# Mutating a minibinder against PhoU

The target is the phosphate-specific transport system accessory protein PhoU from Desulfovibrionaceae.

Target sequence: MDPRFQKELEQLKVKVLQMAAYTDRALERALNAVLGRDTDLARVVIDSDREINAMECEVDNLCLRLLALDQPVAMDLRFIVASMRLVVDLERIGDEAVNIAEQSILLAQAPTGPVIPELGALSSQVSGMFRTAVNSFREQDIELARQVCAADSLADDLNVKVLKGCMELESAECGMAGLDRAIRTVMVARSMERVGDLATNIAEAAIFVVKGVSIKHHCQPF

Starting binder sequence: SAKEELARDVAEFLAAAPSLSDDELGRRFHEIMEKNLDRPDPDLEGLFDFAEQALRVLLAIEARQ

Predicted starting complex, target first:
């Protein structure tokens, strides 16, 4: 076994997990900003997005070098391929964190309205899915990955409740201000839903590394 | 199908929007959302797309003011 290759492969794992930690922090801050109407925190998220993009480039370059120079096979090849796909998902979660932060700033310009408890529940659900998905990749733990895929259907139920709550927001305030607040809250929910979907992609990458099987778009077999 | 019904509702909304009052616009948005959310298998992606399109209508109205 080539010790240089194993060292570089470990460096790849470290860089991927560093990017995941940065993404998790951005997402947590975005979710706290919108739920707490904290515009200073929202601006921090928007200003820090470039770090996530730079980390993606670093991981891509390392993956390409490992593929070109070391001719990896079997699980090592699958790990490098999965890492290339996972950083795309992490960058997209970072983009959704920015989207949430931007809506947080816009929502904070209007008077405080009624609270949608289901938005908080959806926030906790997708944050938990993301962290569990990252853990499944870190530990190569298929059971954690399956838990993420199973949680997607619960997120769908929460999405319906959030959208119904947004319609109650619209009804509670007269005129276009109520409509604006409802629509912007729906946009926040859409970003949260996208984070959940991206978390399932990360979980599928973990399964791919261990088993060599792609289960895209399916929480259950055919 | 839920997708086909929503697509029809959205097309009618967008076509009518330039001639709707602010109250009518809000009421039509609410009606379409509620109708489709009450289905047993709602098209969530389509509803999110509809909300984004409605936001563009709202912003266009605000720009004229």
């Amino acid at each position: 076994m080539d010790p240089r290759f194993q060292k570089e492969l470990e460096q790849l794992k470290v860089k991927v997990l560093q990017m995941a930690a940065y993404t998790d922090r951005a997402l947590e801050r975005a979710l706290n900003a919108v739920l707490g109407r904290d515009t200073d925190l929202a601006r921090v998220v928007i200003d820090s997005d470039r770090e996530i993009n730079a980390m993606e480039c670093e991981v891509d370059n390392l993956c390409l070098r490992l593929l070109a120079l070391d001719q990896p096979v079997a699980m090592d090849l699958r790990f490098i391929v999965a890492s290339m796909r996972l950083v795309v998902d992490l960058e997209r979660i970072g983009d959704e964190a920015v989207n949430i932060a931007e809506q947080s700033i816009l929502l904070a310009q209007a008077p405080t309205g009624p609270v949608i408890p289901e938005l908080g529940a959806l926030s906790s659900q997708v944050s938990g899915m993301f962290r569990t998905a990252v853990n499944s990749f870190r530990e190569q733990d298929i059971e954690l990955a399956r838990q993420v895929c199973a949680a997607d259907s619960l997120a769908d139920d929460l999405n319906v409740k959030v959208l119904k709550g947004c319609m109650e927001l619209e009804s509670a305030e007269c005129g276009m201000a109520g409509l604006d607040r409802a629509i912007r809250t729906v946009m926040v929910a859409r970003s949260m839903e996208r984070v959940g979907d991206l978390a399932t992609n990360i979980a599928e990458a973990a399964i791919f590394v261990v088993k060599g099987v792609s289960i895209k778009h399916h929480c259950q077999p055919f | 199908s839920a997708k086909e019904e929503l697509a029809r509702d959205v097309a009618e909304f967008l076509a009518a929007a330039p001639s709707l009052s602010d109250d009518e616009l809000g009421r039509r948005f609410h009606e379409i959302m509620e109708k489709n959310l009450d289905r047993p298998d709602p098209d969530l992606e389509g509803l999110f797309d509809f909300a984004e399109q409605a936001l563009r209508v709202l912003l266009a109205i605000e720009a004229r003011q």

All structures and binding changes described here are computed predictions, not laboratory measurements.

## Step 1. Leu37→Ile/Leu58→Met

In the starting binder, Leu37 on helix 2 lies against target Val160, Leu163 and Lys164, while Leu58 on helix 3 meets target Met176 and Asp180. Predicted binding is reduced, so the start remains the running best. Ile37 keeps the same partners and Met58 adds target Leu179, leaving the loss unexplained by the contacts.

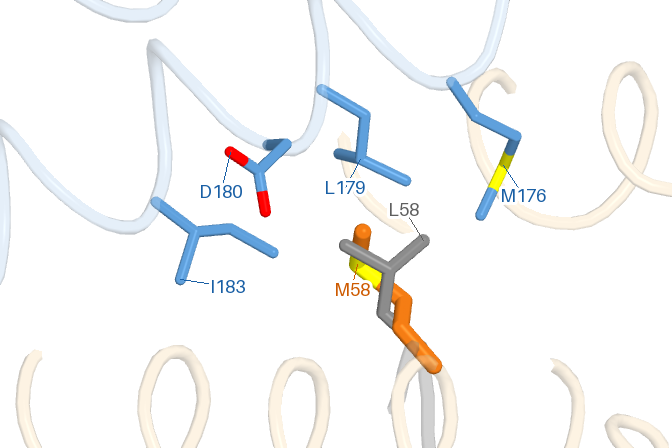
Leu58→Met, with the old side chain in gray, the new in orange, and target Met176, Leu179, Asp180 and Ile183 in blue. Each close-up shows one of several predicted models, with close polar atoms joined by dashes; only those that persist from model to model count as bonds in the text.

## Step 2. Met33→Gln/Asp49→Trp

Binder Met33 rests on target Met167, and binder Asp49 forms a salt bridge with target Arg190. The mutations bring a large predicted loss and are discarded. The binder cannot be placed reliably, so its new contacts are unknown. Either a polar amide at a hydrophobic contact or a bulky ring replacing a paired charge could be responsible.

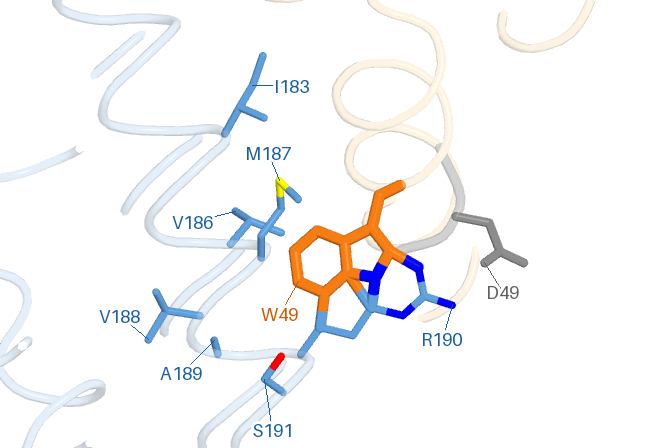
Asp49→Trp near target Val186, Met187 and Arg190.

## Step 3. Glu34→Leu/Leu55→Met

Binder Glu34 has no consistent partner on the target, while Leu55 touches target Ile183. Computed binding goes up, and this variant becomes the running best. Leu34 now covers target Met167, and Met55 reaches target Arg184 and Met187 as well as Ile183. Both plausibly bury more nonpolar surface, though their contributions cannot be separated.

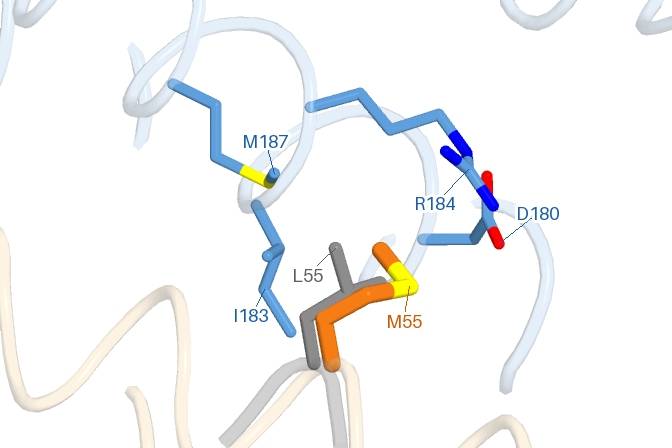
Leu55→Met beside target Asp180, Ile183, Arg184 and Met187.

## Step 4. Asp23→Met/Leu58→Lys

Binder Asp23 makes no lasting target contact, and Leu58 sits among target Met176, Leu179, Asp180 and Ile183. The pair is expected to enhance affinity and is carried forward. Met23 touches target Glu173. Lys58 leaves Ile183 but keeps the other neighbors and forms a salt bridge with Asp180. Lysine may suit this mixed patch because its hydrocarbon stem can pack while its tip pairs with the acid.

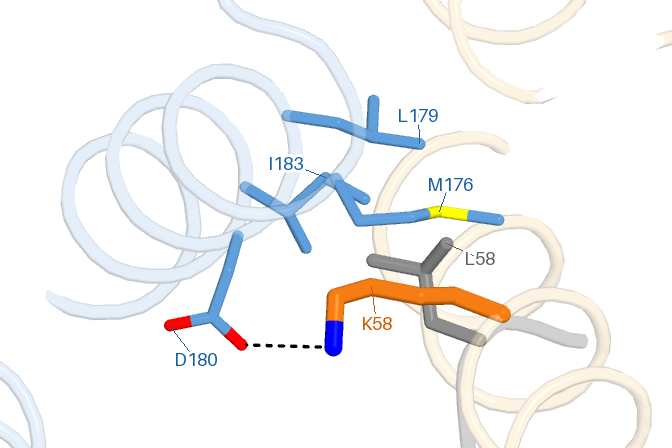
Leu58→Lys among target Met176, Leu179, Asp180 and Ile183.

## Step 5. Pro42→Glu/Met55→Tyr

Pro42, in a binder loop, touches target Val160, and Met55 here contacts target Asp180, Ile183 and Arg184. The result is a predicted loss, and neither mutation is kept. Glu42 still meets Val160, while Tyr55 lies on target Ile183 and Met187. A rigid ring may fit less well than methionine, or removing proline may loosen the loop.

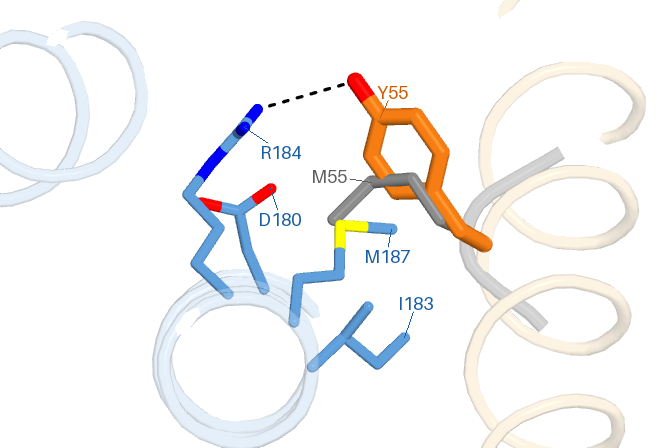
Met55→Tyr beside target Asp180, Ile183, Arg184 and Met187.

## Step 6. Leu34→Tyr/Lys58→Arg

Binder Leu34 covers target Met167, while Lys58 lies along target Met176 and Leu179 and pairs with Asp180. Computed binding goes down, so the running best stands. Tyr34 adds a hydrogen bond to the Met167 backbone. Arg58 keeps the salt bridge but trades target Leu179 for Ala177 and approaches target Arg184, where repulsion between positive charges may be costly.

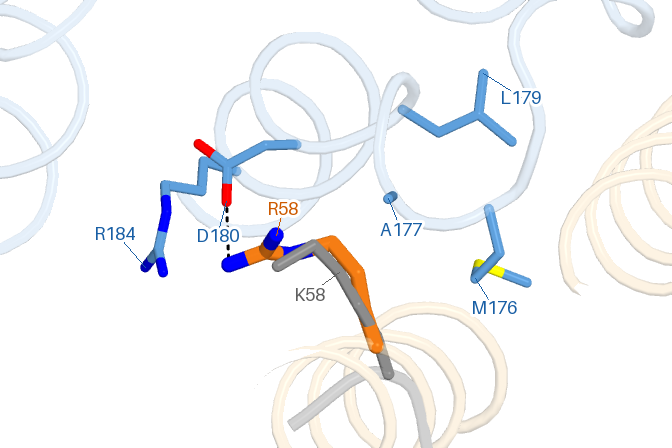
Lys58→Arg with target Met176, Ala177, Leu179, Asp180 and Arg184.

## Step 7. Leu44→Ala/Phe48→Val

Binder Leu44 touches target Val160, and Phe48 spans target Leu163, Val186, Ala189, Arg190 and Glu193. Shrinking both is expected to reduce affinity, and the variant is dropped. Ala44 only grazes the target, while Val48 gains target Met187 but loses Ala189 and Glu193. The smaller side chains probably leave this end of the interface underfilled.

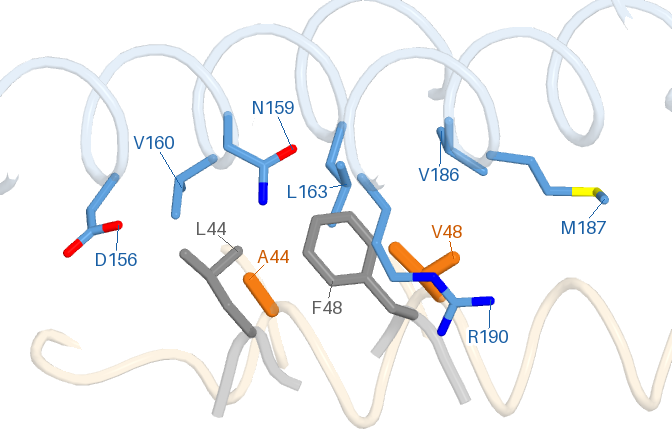
Leu44→Ala/Phe48→Val facing target Asn159, Val160, Leu163, Val186 and Arg190.

## Step 8. Asp49→Ala/Lys58→Leu

Binder Asp49 and Lys58 form salt bridges with target Arg190 and Asp180, respectively. With both replaced, predicted binding is reduced, so the charged residues stay. Ala49 has no steady partner, and binder Glu45 also loses its bridge to Arg190. Leu58 still packs but cannot pair with Asp180. Lost charge pairing at either site is a likely cause.

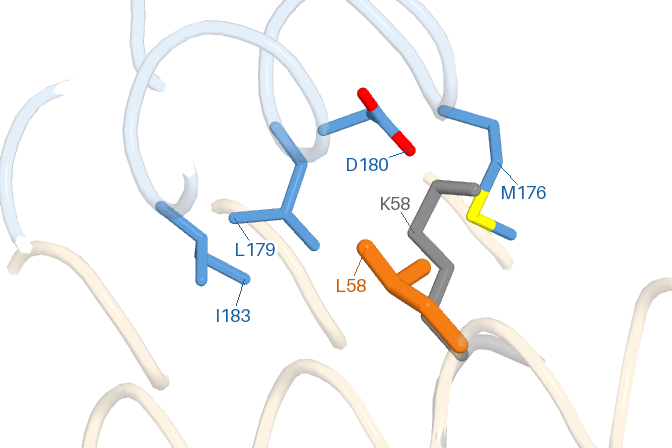
Lys58→Leu among target Met176, Leu179, Asp180 and Ile183.

## Step 9. Gly26→Pro/His30→Phe

On binder helix 2, Gly26 just brushes target Ala172 and Leu179, and His30 contacts target Met167 and Ala172. Predicted binding is improved, giving a new running best. Pro26 nestles against target loop residues Cys174 and Gly175, along with Met176 and Leu179. Phe30 spreads across target Met167, Glu170, Ser171, Cys174, Leu179 and Ala182. Together they appear to fill a largely nonpolar space beside the loop.

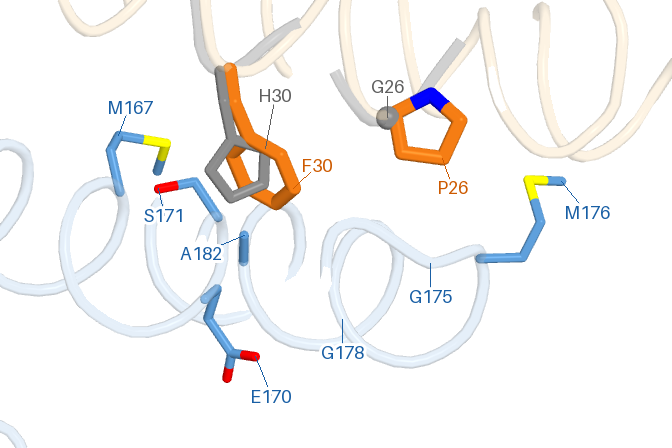
Gly26→Pro/His30→Phe with target Met167, Glu170, Ser171, Gly175, Met176 and Ala182.

## Step 10. Leu37→Val/Asp38→Glu

Binder Leu37 contacts target Leu163 and Lys164, and Asp38 forms a salt bridge with that lysine. Predicted binding is essentially unchanged, and the running best is retained. Val37 keeps both neighbors and adds target Val160. Glu38 touches Lys164 without the bridge and sits near target Glu168, a like charge, suggesting that this bridge contributes little.

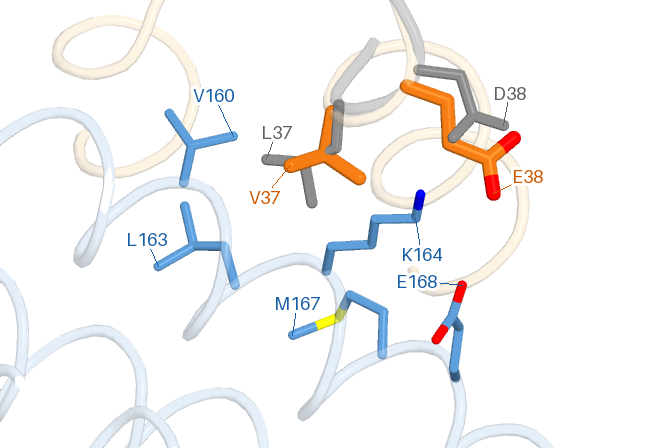
Leu37→Val/Asp38→Glu opposite target Val160, Leu163, Lys164 and Glu168.

## Step 11. Ala51→Ile/Ala54→Leu

On binder helix 3, Ala51 sits against target Val186, and Ala54 scarcely reaches target Ile183. Computed binding goes down sharply, so both alanines stay. Ile51 adds Ile183 and Leu54 meets target Leu179, but binder Leu25, Asp38 and Pro42 lose interactions. The extra bulk may wedge apart closely fitted helices.

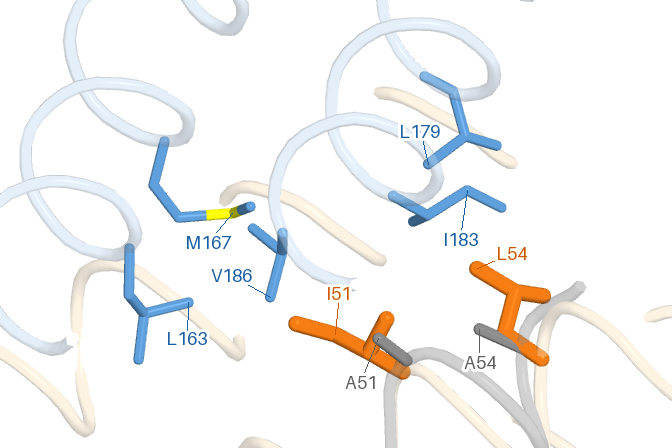
Ala51→Ile/Ala54→Leu facing target Leu179, Ile183 and Val186.

## Step 12. Phe30→Met/Phe48→Tyr

Binder Phe30 occupies the patch around target Met167 and Leu179, and Phe48 the one around target Leu163, Val186 and Arg190. Computed binding holds about level, and neither mutation is adopted. Met30 retains target Met167, Glu170 and Ser171. Tyr48 keeps Val186 and Arg190 and hydrogen-bonds to target Asn159. Both sites seem to accept another large, mostly nonpolar side chain.

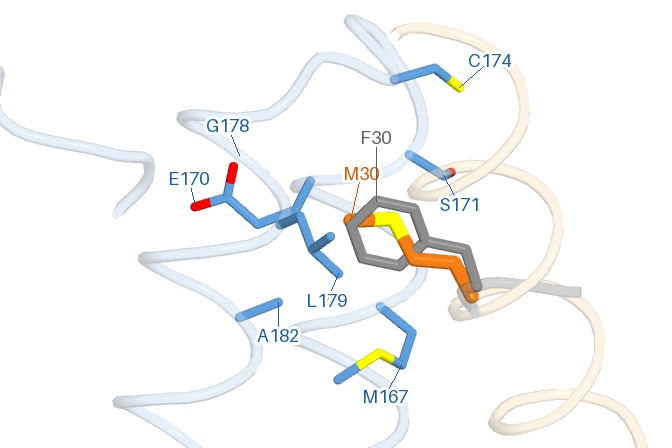
Phe30→Met near target Met167, Glu170, Ser171, Cys174 and Leu179.

## Step 13. Leu25→Asp/Phe29→Ala

Binder Leu25 lies on target Met176 and Leu179, and Phe29 on target Met167, Leu179 and Ile183. A large predicted loss follows, and the pair is rejected. Asp25 makes no stable contact, and Ala29 only skims Leu179. Together the mutations probably strip the cover from a central hydrophobic patch.

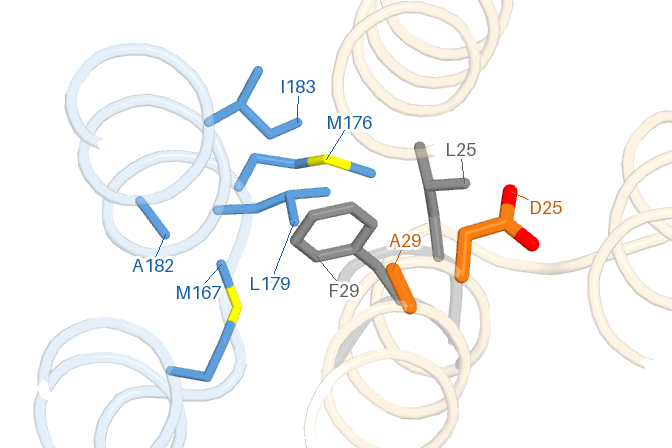
Leu25→Asp/Phe29→Ala opposite target Met167, Met176, Leu179 and Ile183.

## Step 14. Glu45→Asp/Ala51→Leu

Binder Glu45 pairs with target Arg190 near the like-charged Glu193, while Ala51 touches target Val186. These mutations are expected to reduce affinity and are not kept. The shorter Asp45 falls out of contact. Leu51 adds target Ile183, but binder Asp38 and Pro42 lose interactions as in step 11. This again suggests crowding at position 51, although neither step isolates it.

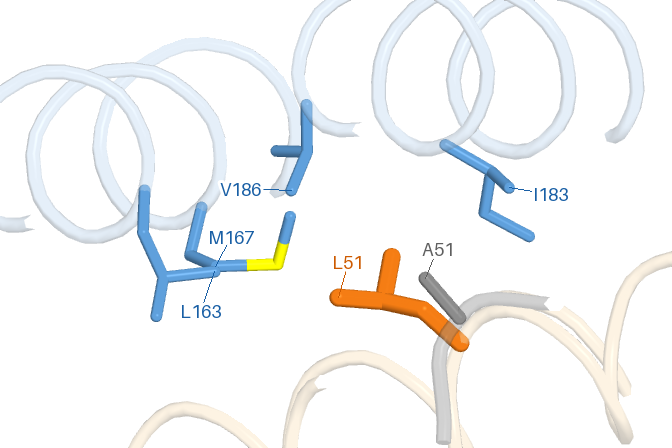
Ala51→Leu among target Leu163, Met167, Ile183 and Val186.

## Step 15. Leu34→Ile/Lys58→Trp

Binder Leu34 touches target Met167 and Glu168, while Lys58 runs past target Met176 and Leu179 to pair with Asp180. Predicted binding is reduced, leaving the running best in place. Ile34 keeps only Met167, and Trp58 loses Leu179 and the salt bridge. The result is consistent with a preference for a slender, positive side chain at position 58.

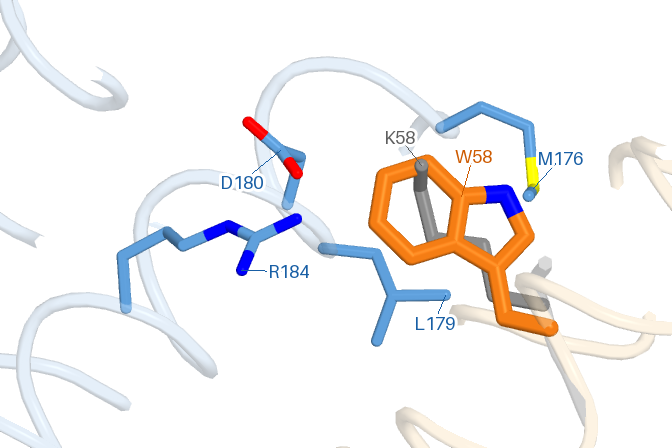
Lys58→Trp beside target Met176, Leu179, Asp180 and Arg184.

## Step 16. Leu34→Lys/Asp38→Arg

Positive residues replace binder Leu34, which rests on target Met167 and Glu168, and Asp38, the partner of target Lys164. Computed binding hardly moves, and the variant is set aside. Lys34 keeps both neighbors and hydrogen-bonds to target Ser171, its stem perhaps standing in for leucine. Arg38 finds no regular partner, again suggesting that the Lys164 bridge is dispensable.

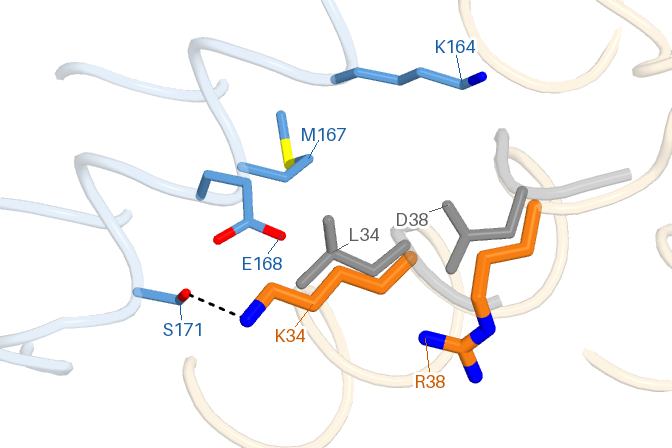
Leu34→Lys/Asp38→Arg with target Lys164, Met167, Glu168 and Ser171.

## Step 17. Leu25→Val/Met55→Arg

Binder Leu25 contacts target Met176 and Leu179, and Met55 contacts target Ile183, Arg184 and Met187. There is no clear predicted gain or loss, so the running best stands. Val25 only brushes Leu179, Arg55 keeps just Ile183, and binder Glu52 loses its bridge to target Arg190. The contacts do not explain this tolerance, but it hints that reduced packing at position 25 was not the main problem in step 13.

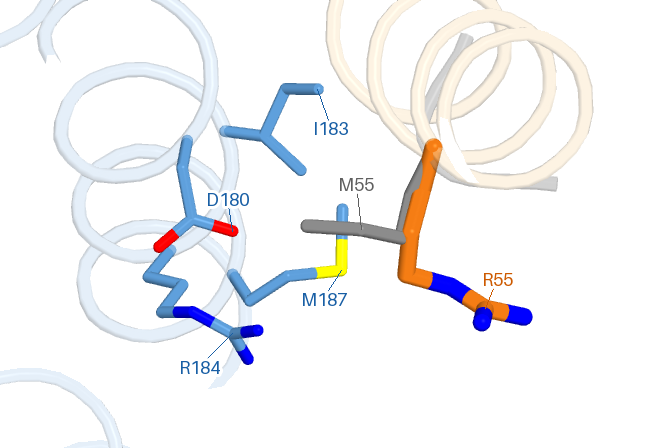
Met55→Arg beside target Asp180, Ile183, Arg184 and Met187.

## Step 18. Phe30→Tyr/Met55→Arg

Binder Phe30 spans the patch that includes target Met167, Cys174 and Leu179, while Met55 lies on target Ile183, Arg184 and Met187. Predicted binding is about the same, and neither mutation is carried forward. Tyr30 touches target Met167, Glu170 and Ser171 and hydrogen-bonds to the backbone of Gly178 and Leu179, perhaps offsetting lost packing. Arg55 retains Ile183 and Met187, probably through its flexible stem.

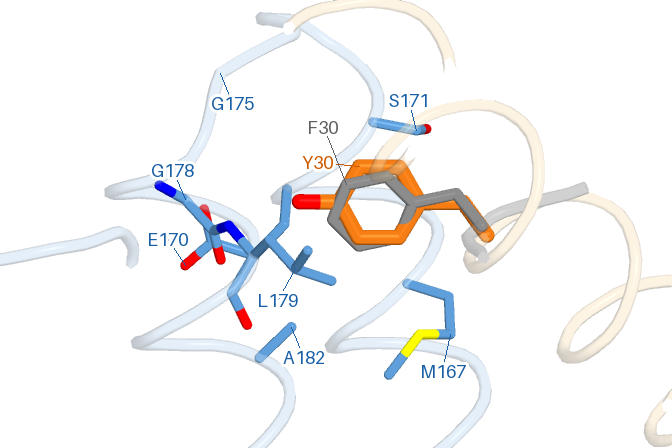
Phe30→Tyr near target Met167, Glu170, Ser171, Gly178 and Leu179.

## The final design and what PhoU wants from a binder

The best design overall comes from step 9 and carries Asp23→Met/Gly26→Pro/His30→Phe/Glu34→Leu/Leu55→Met/Leu58→Lys. Its predicted binding is greatly improved over the start, and its interface is modelled with confidence.

Final binder sequence: SAKEELARDVAEFLAAAPSLSDMELPRRFFEIMLKNLDRPDPDLEGLFDFAEQAMRVKLAIEARQ

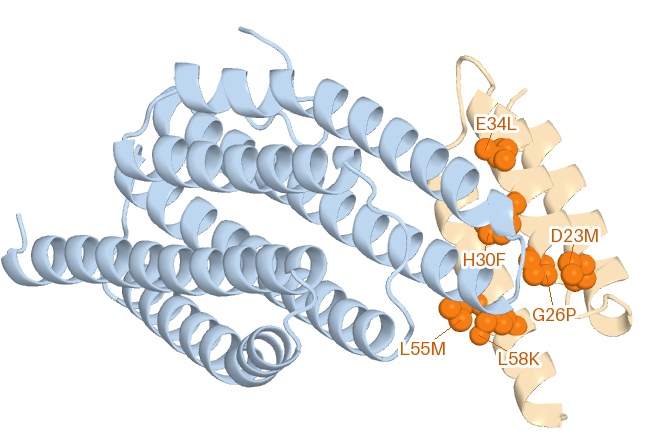
The final complex, with the target in pale blue, the binder in pale orange and the side chains that differ from the start as orange spheres.

Because mutations come in pairs, preferences at single positions are inferences. The predictions favor hydrophobic cover over target Met167, Met176, Leu179 and Ile183, supplied on binder helix 2 chiefly by Pro26, Phe29, Phe30 and Met33. Position 30 also accepts methionine or tyrosine. Around this core, position 25 takes leucine or valine, position 34 takes leucine or lysine, and position 38 tolerates either charge.

On binder helix 3, the predictions favor an aromatic ring at 48, small residues at 51 and 54, and a long, flexible side chain at 55. They also favor acidic residues at 45 and 49 beside target Arg190, and lysine at 58 opposite target Asp180.

They disfavor rings at binder positions 55 and 58, and shrinking 44 and 48 together. The combinations most worth avoiding are those with the largest predicted losses: a polar residue at 33 with a bulky one at 49, added bulk at both 51 and 54, and an acid at 25 with removal of the ring at 29.